# Mutating an antibody Fv against an Endozoicomonas integrase

The target was a site-specific integrase from an unclassified Endozoicomonas, possibly just one domain of it.

Target sequence: MPSPFMTEVRNTLRVRRYSYKTEQSYCYWIKYFIRYQNMKHPKNLGPDHVRQFLTYLAVQRRVATSTQNQALNALNFLYKQVLGRTLGDVSNLVRAKKPTRIPVVFERHEINAIFTVISRY

Starting Fv, with heavy (HC) and light (LC) chains each numbered sequentially: VH: QVQLVESGGGVVQPGRSLRLSCAASGFTISKATMHWIRQSPGKGLEWVAIIYSDMDVRYYADSVKGRFTISRDNSKNTLYLQMNSLRAEDTAVYYCAKDLDGDAVFIDGMDVWGQGTTVTVSS VL: DIQMTQSPSTLSTSVGDRVTITCRASQSIDSYLAWYQQKPGKAPKLLIYKASTLQSGVPSRFSGSGSGTEFTLTISSLQPDDFATYYCQQSYNGLTFGQGTKLEIK

Predicted complex (target, then binder):
């Protein structure tokens, strides 16, 4: 049975005429964020939790800056358009560093999210 | 038709390790959110660990964090629980269970359970 | 952590009786509550999820109600197969089970 919350997210994206590729990318990051917060509903979370998650992506998962920005964009959408409130100040987040010369081998789900955003442009 | 079968339980001394297995049939384990739950007379039903269907996201109860590792082998359609540094309070029947919704963001309930495998940690 | 308290701990009752089991959460869990039935030597069996949605294959004499902090499992007319232990479980923040309610023949 599909998640009622994720159905609301998808319907909001579709009503606002987001592309299917953006829909896939945003749903991926929103699920990842909620799962990272140990099953807590995002209505009870705020900028500190978003900063924590984005820092985790940069430091632990070592994602590229563009990938971290995709996650931030998805979470800004979640709070503003689905939850009806602005996310607030996340300006002090730890930014992902650009890979200098060692290829980053992304996990399958990270590759899919990156590919989806790249294909959009 | 959908079935989970646990194995690997036994009697071990404190400080030792065990690896539990959970063989799945009738569904693809990589497309399901999976749990380990344990049951003991003293503590009743206690959630132990979760691994999500489409992500490398795992969570553990505080009582087992750092000692237990949940994993899966998609080629064998099998879930695992590696249990290190076992303590007497880890004595329980261990169940693997499937979350009702494979695309779970929030957990609704566990609709398929194995029959359990018993772990006894005793000196 | 969210604590789940069931009452009563044990209930003696007869076939045909209407049975009510209560589960209380230490804080609001909206409707993120499941009910399980367990018989000796068996794994728990899911009865109800999202507080009131009956799992496929569960007899219609089982029903669930409540939201927030107070939840009820009702068996409208008890059958011999219903003597078991019943557990509630919240999934709003982590996963926590109640201590169980044992339903015994009178």
């Amino acid at each position: 049975m599909p998640s009622p919350f994720m159905t609301e997210v998808r319907n909001t994206l579709r009503v606002r005429r987001y592309s299917y590729k953006t829909e896939q990318s945003y749903c991926y990051w929103i699920k990842y964020f909620i799962r990272y917060q140990n099953m807590k509903h995002p209505k009870n979370l705020g900028p500190d939790h978003v900063r924590q998650f984005l820092t985790y992506l940069a430091v632990q998962r070592r994602v590229a800056t563009s990938t971290q920005n995709q996650a931030l964009n998805a979470l800004n959408f979640l709070y503003k358009q689905v939850l009806g409130r602005t996310l607030g100040d996340v300006s002090n987040l730890v930014r992902a560093k650009k890979p200098t010369r060692i290829p980053v081998v992304f996990e399958r789900h990270e590759i899919n999210a990156i590919f989806t955003v790249i294909s959009r442009y | 038709q959908v079935q989970l079968v646990e194995s690997g339980g036994g009697v071990v001394q404190p400080g030792r390790s065990l690896r539990l297995s959970c063989a799945a049939s009738g569904f693809t384990i990589s497309k399901a959110t999976m749990h380990w739950i344990r049951q003991s007379p003293g503590k009743g039903l206690e959630w132990v660990a979760i691994i999500y269907s489409d992500m490398d996201v795992r969570y553990y109860a505080d009582s087992v964090k750092g000692r237990f590792t949940i994993s899966r082998d998609n080629s064998k359609n099998t879930l695992y629980l590696q249990m290190n540094s076992l303590r007497a309070e880890d004595t329980a029947v261990y169940y693997c269970a499937k979350d009702l919704d494979g695309d779970a963001v929030f957990i609704d309930g566990m609709d398929v359970w194995g029959q359990g495998t018993t772990v006894t940690v005793s000196s | 952590d969210i604590q789940m308290t069931q009452s009563p701990s044990t209930l003696s009752t007869s076939v045909g009786d209407r049975v009510t089991i209560t589960c209380r959460a230490s804080q609001s869990i909206d409707s993120y509550l499941a009910w399980y039935q367990q018989k000796p030597g068996k794994a728990p069996k899911l009865l109800i999820y999202k507080a009131s949605t009956l799992q496929s294959g569960v007899p219609s004499r089982f029903s669930g109600s409540g939201s927030g902090t107070e939840f009820t499992l009702t068996i409208s007319s008890l059958q011999p197969d219903d003597f078991a232990t019943y557990y509630c479980q919240q999934s709003y923040n982590g996963l926590t089970f109640g201590q169980g309610t044992k339903l015994e023949i009178k």

All structures and binding effects described here were predicted by computation, and none was measured.

## Step 1: HC A104→F

The predicted effect of HC A104→F was strongly negative. This CDR-H3 alanine had hydrogen-bonded through its backbone to target R35, and the mutant could not be placed reliably on the target. A backbone lying so close to the target helix may have left little room for a ring.

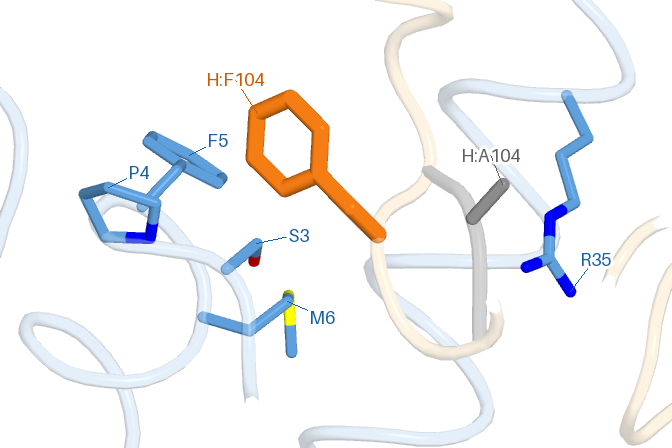
HC A104→F near target S3, P4, F5, M6 and R35, with the old side chain gray, the new one orange and target residues blue. Each close-up shows one of several predicted models, with close polar atoms joined by dashes; the text follows the consensus of the predictions, so the two can differ.

## Step 2: HC S53→R, D56→H and V57→I

Together, HC S53→R, D56→H and V57→I had a negative predicted effect. In CDR-H2, S53 had grazed target R35, V57 had rested against it, and D56 had sat near the like-charged target E107. No dependable binding mode emerged. An arginine beside target R35 might have added repulsion, but the mutations were not separated.

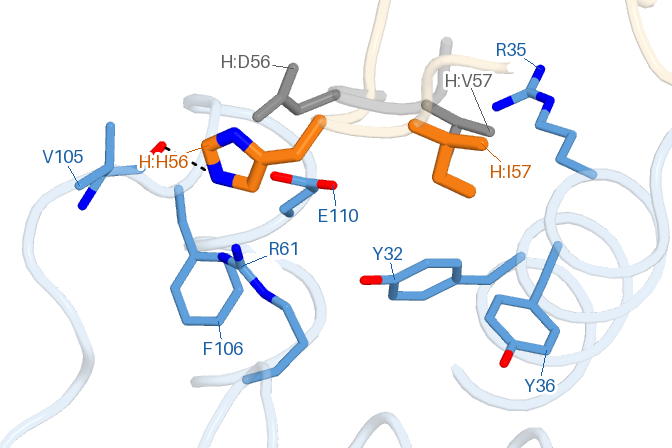
HC D56→H and V57→I, with target residues including Y32, R35, Y36 and R61.

## Step 3: HC Y52→H

For HC Y52→H, the prediction was negative too. The CDR-H2 tyrosine had lain against target R35. Histidine's smaller ring may have covered the arginine less well, although the modelled complex was too uncertain to tell. The starting Fv remained the best design so far.

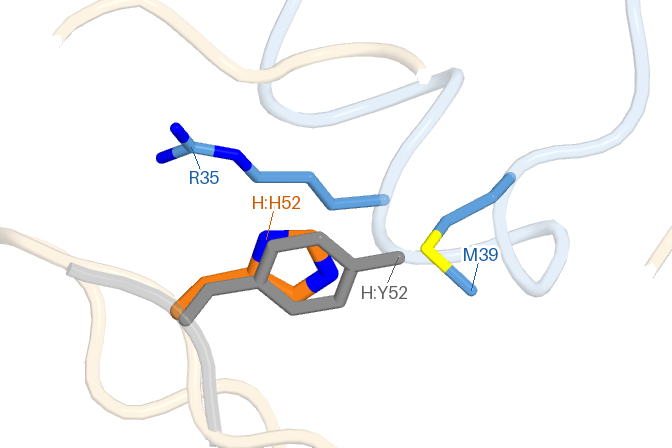
HC Y52→H beside target R35 and M39.

## Step 4: HC V57→F, HC Y59→P and LC L95→M

Combining HC V57→F, HC Y59→P and LC L95→M gave a large positive predicted effect. Where HC V57 had reached only target R35, phenylalanine also met Y32 and Y36 on the same helix face. HC P59 gave up the tyrosine's hydrogen bond to the target Y36 backbone and its packing against N38. LC residue 95 had no lasting target contact in either form.

Elsewhere, HC F106 picked up target M39, and LC G94 formed a main-chain hydrogen bond with target N38. The new aromatic cluster was a plausible source of the gain, though no variant isolated it. All three mutations were carried forward.

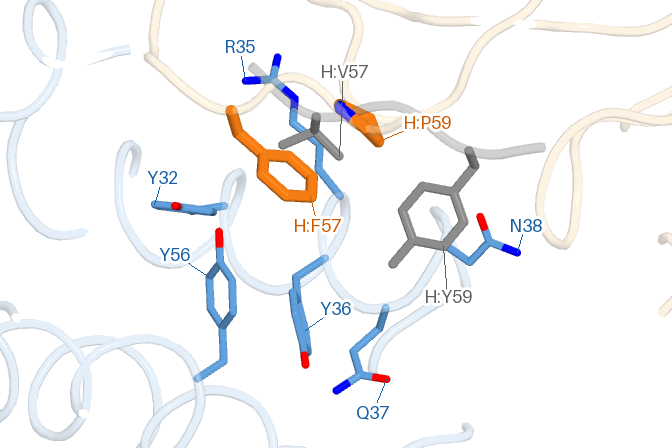
HC V57→F and Y59→P, with target Y32, R35, Y36, Q37, N38 and Y56.

## Step 5: HC Y52→H, LC K50→Y and LC G94→S

HC Y52→H, LC K50→Y and LC G94→S were predicted to be about neutral as a set. The histidine stayed against target R35 and hydrogen-bonded to it. In CDR-L2, tyrosine settled onto target P4, which lysine had only brushed. LC S94 bonded to the backbones of target N38 and M39.

Other contacts appeared, but HC I107 lost target M39. Gains and losses may have cancelled, and the set was not kept.

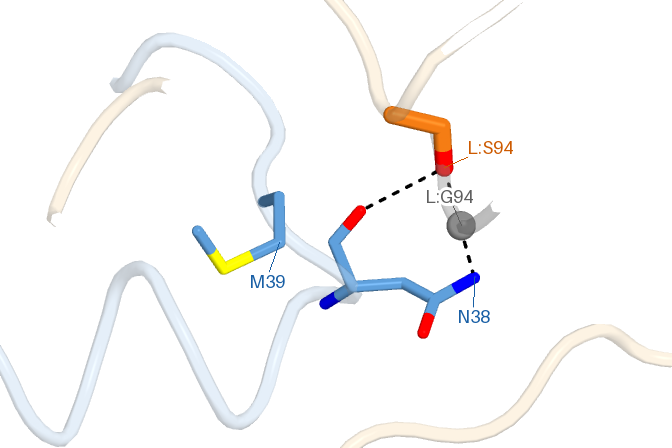
LC G94→S next to target N38 and M39.

## Step 6: HC D54→H, HC R58→H and LC G94→S

A strongly negative predicted effect followed HC D54→H, HC R58→H and LC G94→S. HC D54 had formed salt bridges with target K31 and R35, whereas HC R58 had no stable target partner, and the LC serine had been tolerated in step 5. Losing the acid was therefore the likeliest cause, though there was no trustworthy model of this variant to inspect.

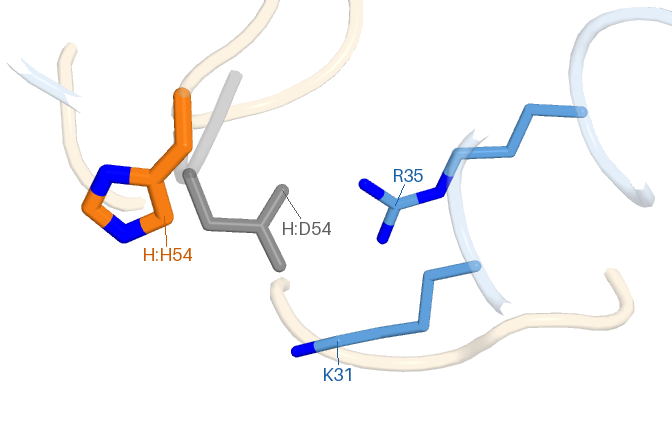
HC D54→H with target K31 and R35.

## Step 7: HC Y52→I

HC Y52→I came out negative in the prediction. Isoleucine still touched target R35 and added M39, and CDR-H3 gained contacts with target M1 and S3. However, HC D54 lost both salt bridges and HC M55 left target Y28. The tyrosine may have helped hold CDR-H2 in position against the helix.

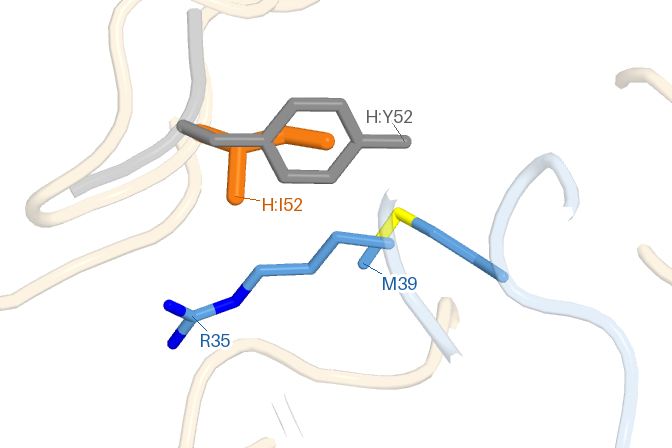
HC Y52→I near target R35 and M39, with the old binder laid onto the new pose.

## Step 8: HC D101→Q

With HC D101→Q, the predicted effect was positive. This CDR-H3 aspartate had bonded to the target S3 backbone in the starting Fv, but had no persistent contact in the best design so far. Glutamine only skimmed target M1, while LC Y92 gained packing against target K40. These small changes did not clearly explain the improvement. The mutation was kept.

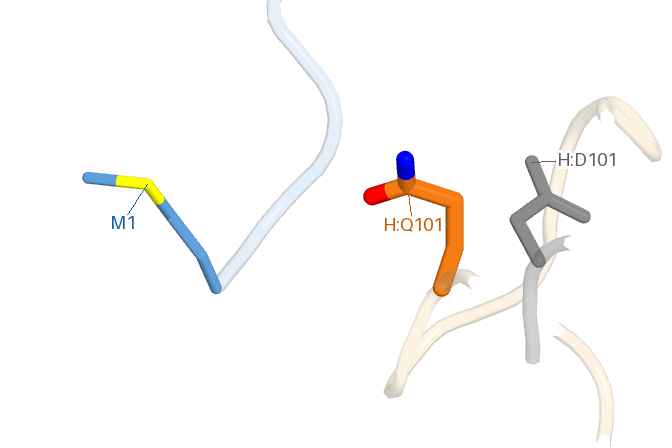
HC D101→Q beside target M1.

## Step 9: HC F106→Y

The mutation HC F106→Y had a negative predicted effect. Phenylalanine had nestled among target F5, I34, M39, H41 and P42, and tyrosine lost F5 and P42. The salt bridge from HC D103 to target K31 also disappeared. This largely nonpolar pocket probably had no good place for the added hydroxyl.

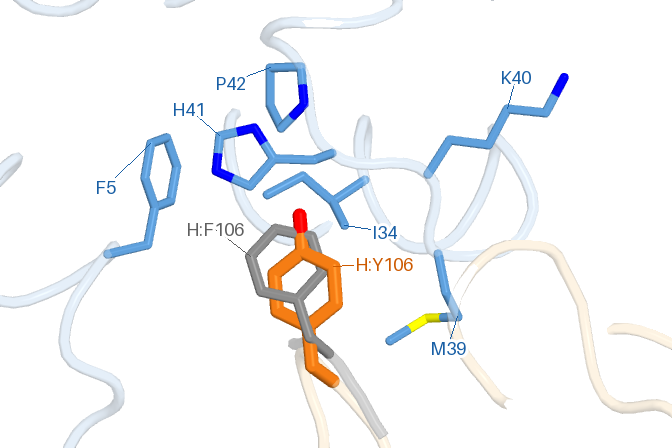
HC F106→Y among target F5, I34, M39, K40, H41 and P42.

## Step 10: HC M55→W, D103→Q and I107→L

The prediction for HC M55→W, D103→Q and I107→L was sharply negative. HC M55 had fitted against target Y28, K31, Y32 and R35, HC D103 had paired with target K31, and HC I107 had touched target M39. The variant found no convincing placement. Crowding by tryptophan and loss of the acid were both reasonable suspects.

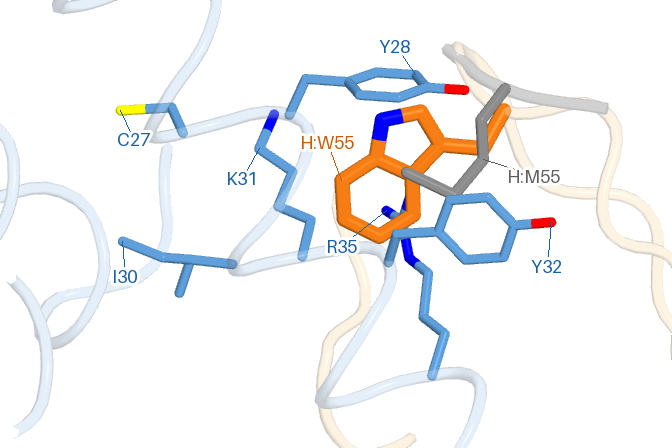
HC M55→W laid onto the earlier design's pose, with target residues including Y28, K31, Y32 and R35.

## Step 11: LC Y92→A

LC Y92→A left predicted binding essentially unchanged. The CDR-L3 tyrosine had leaned on target K40 and hydrogen-bonded to N44, while alanine made only glancing contact. LC N93 traded its bond to target N38 for packing against K40, and LC D30 regained a salt bridge with target K43, which perhaps compensated. The tyrosine stayed.

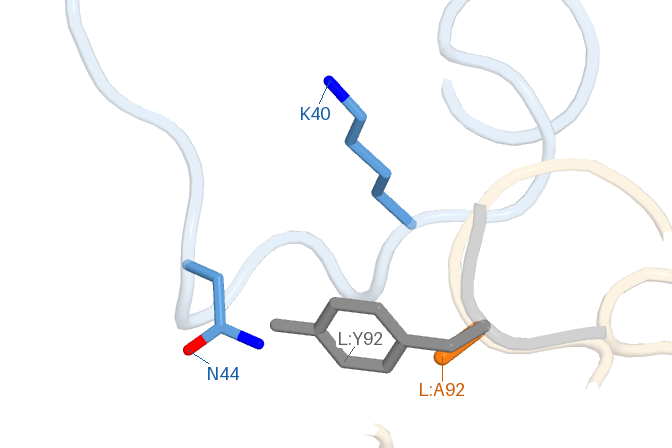
LC Y92→A with target K40 and N44.

## Step 12: HC D103→E

HC D103→E produced a positive predicted effect. In the best design so far, aspartate had paired only with target K31. Glutamate bridged both K31 and R10, restoring a pairing seen in the starting Fv. It also packed against target P2, S3, M6 and K31, and hydrogen-bonded with the backbones of M1 and S3.

The extra methylene apparently let the acid reach both basic residues while the loop settled against the start of the target chain. The mutation was carried forward.

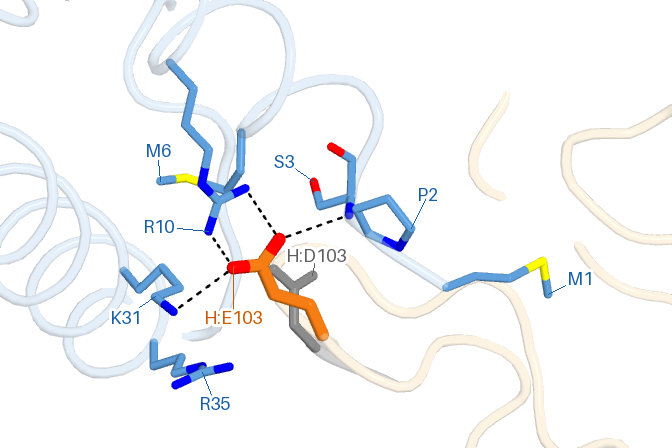
HC D103→E with target M1, P2, S3, M6, R10, K31 and R35.

## Step 13: HC Y52→M

The effect predicted for HC Y52→M was negative. Methionine kept the contact with target R35 and added M39, so the contacts alone did not account for it. Taken with the histidine and isoleucine results, this suggested that tyrosine's broad, flat ring suited the arginine better.

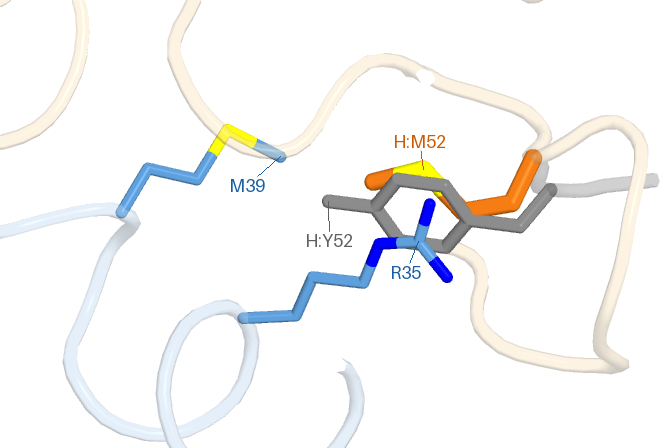
HC Y52→M beside target R35 and M39.

## Step 14: HC V105→M

For HC V105→M, the predicted effect was large and negative. Valine had sat against target S3, M6, K31 and I34, and methionine exchanged S3 for F5. Nearby, HC E103 lost its hydrogen bonds to target M1 and S3, along with its packing against S3. The longer side chain probably displaced CDR-H3 from a snug fit.

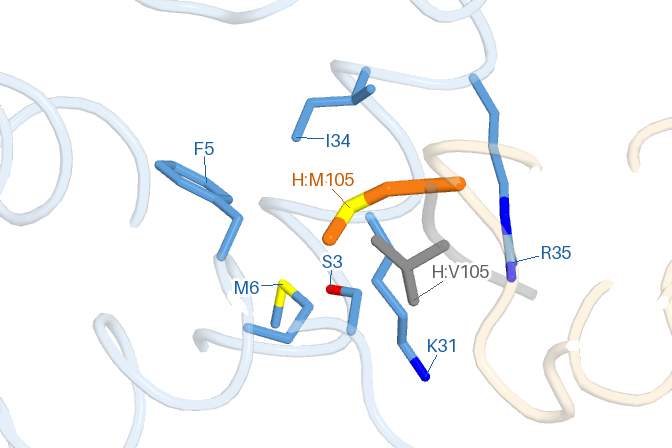
HC V105→M with target S3, F5, M6, K31, I34 and R35, the old binder laid onto the new pose.

## The final design and what the predictions favored

The best design overall came from step 12 and carried HC V57→F, Y59→P, D101→Q and D103→E, plus LC L95→M. Its interface was modelled confidently, and the predicted effect relative to the start was strongly positive.

Final sequence: VH: QVQLVESGGGVVQPGRSLRLSCAASGFTISKATMHWIRQSPGKGLEWVAIIYSDMDFRPYADSVKGRFTISRDNSKNTLYLQMNSLRAEDTAVYYCAKDLQGEAVFIDGMDVWGQGTTVTVSS VL: DIQMTQSPSTLSTSVGDRVTITCRASQSIDSYLAWYQQKPGKAPKLLIYKASTLQSGVPSRFSGSGSGTEFTLTISSLQPDDFATYYCQQSYNGMTFGQGTKLEIK

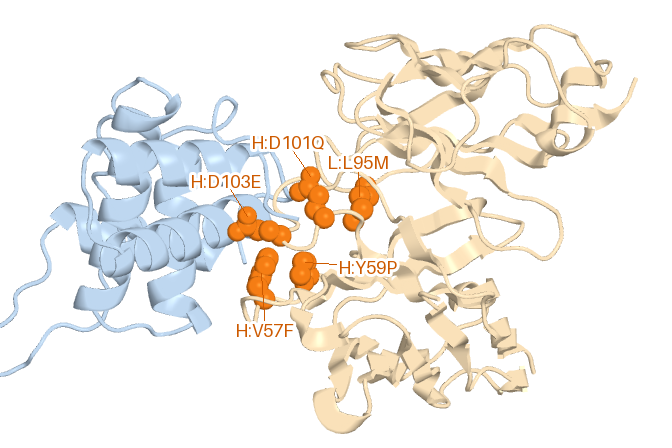
The whole final complex, with the target pale blue, the binder pale orange and side chains that differ from the start as orange spheres.

The predictions favored an interface carried by CDR-H2 and CDR-H3 around the target helix bearing K31 and R35. Acids suited its basic residues: aspartate at HC 54 for target K31 and R35, and glutamate at HC 103 for target R10 and K31. Aromatic rings supplied much of the packing, with tyrosine at HC 52, phenylalanine at HC 106 and, on less direct evidence, phenylalanine at HC 57. The light chain appeared more tolerant, at least at LC 92.

The changes to avoid, by these predictions, were extra bulk at HC A104 or V105, a hydroxyl at HC 106, replacing the HC 52 tyrosine, and probably removing either acid or enlarging HC M55.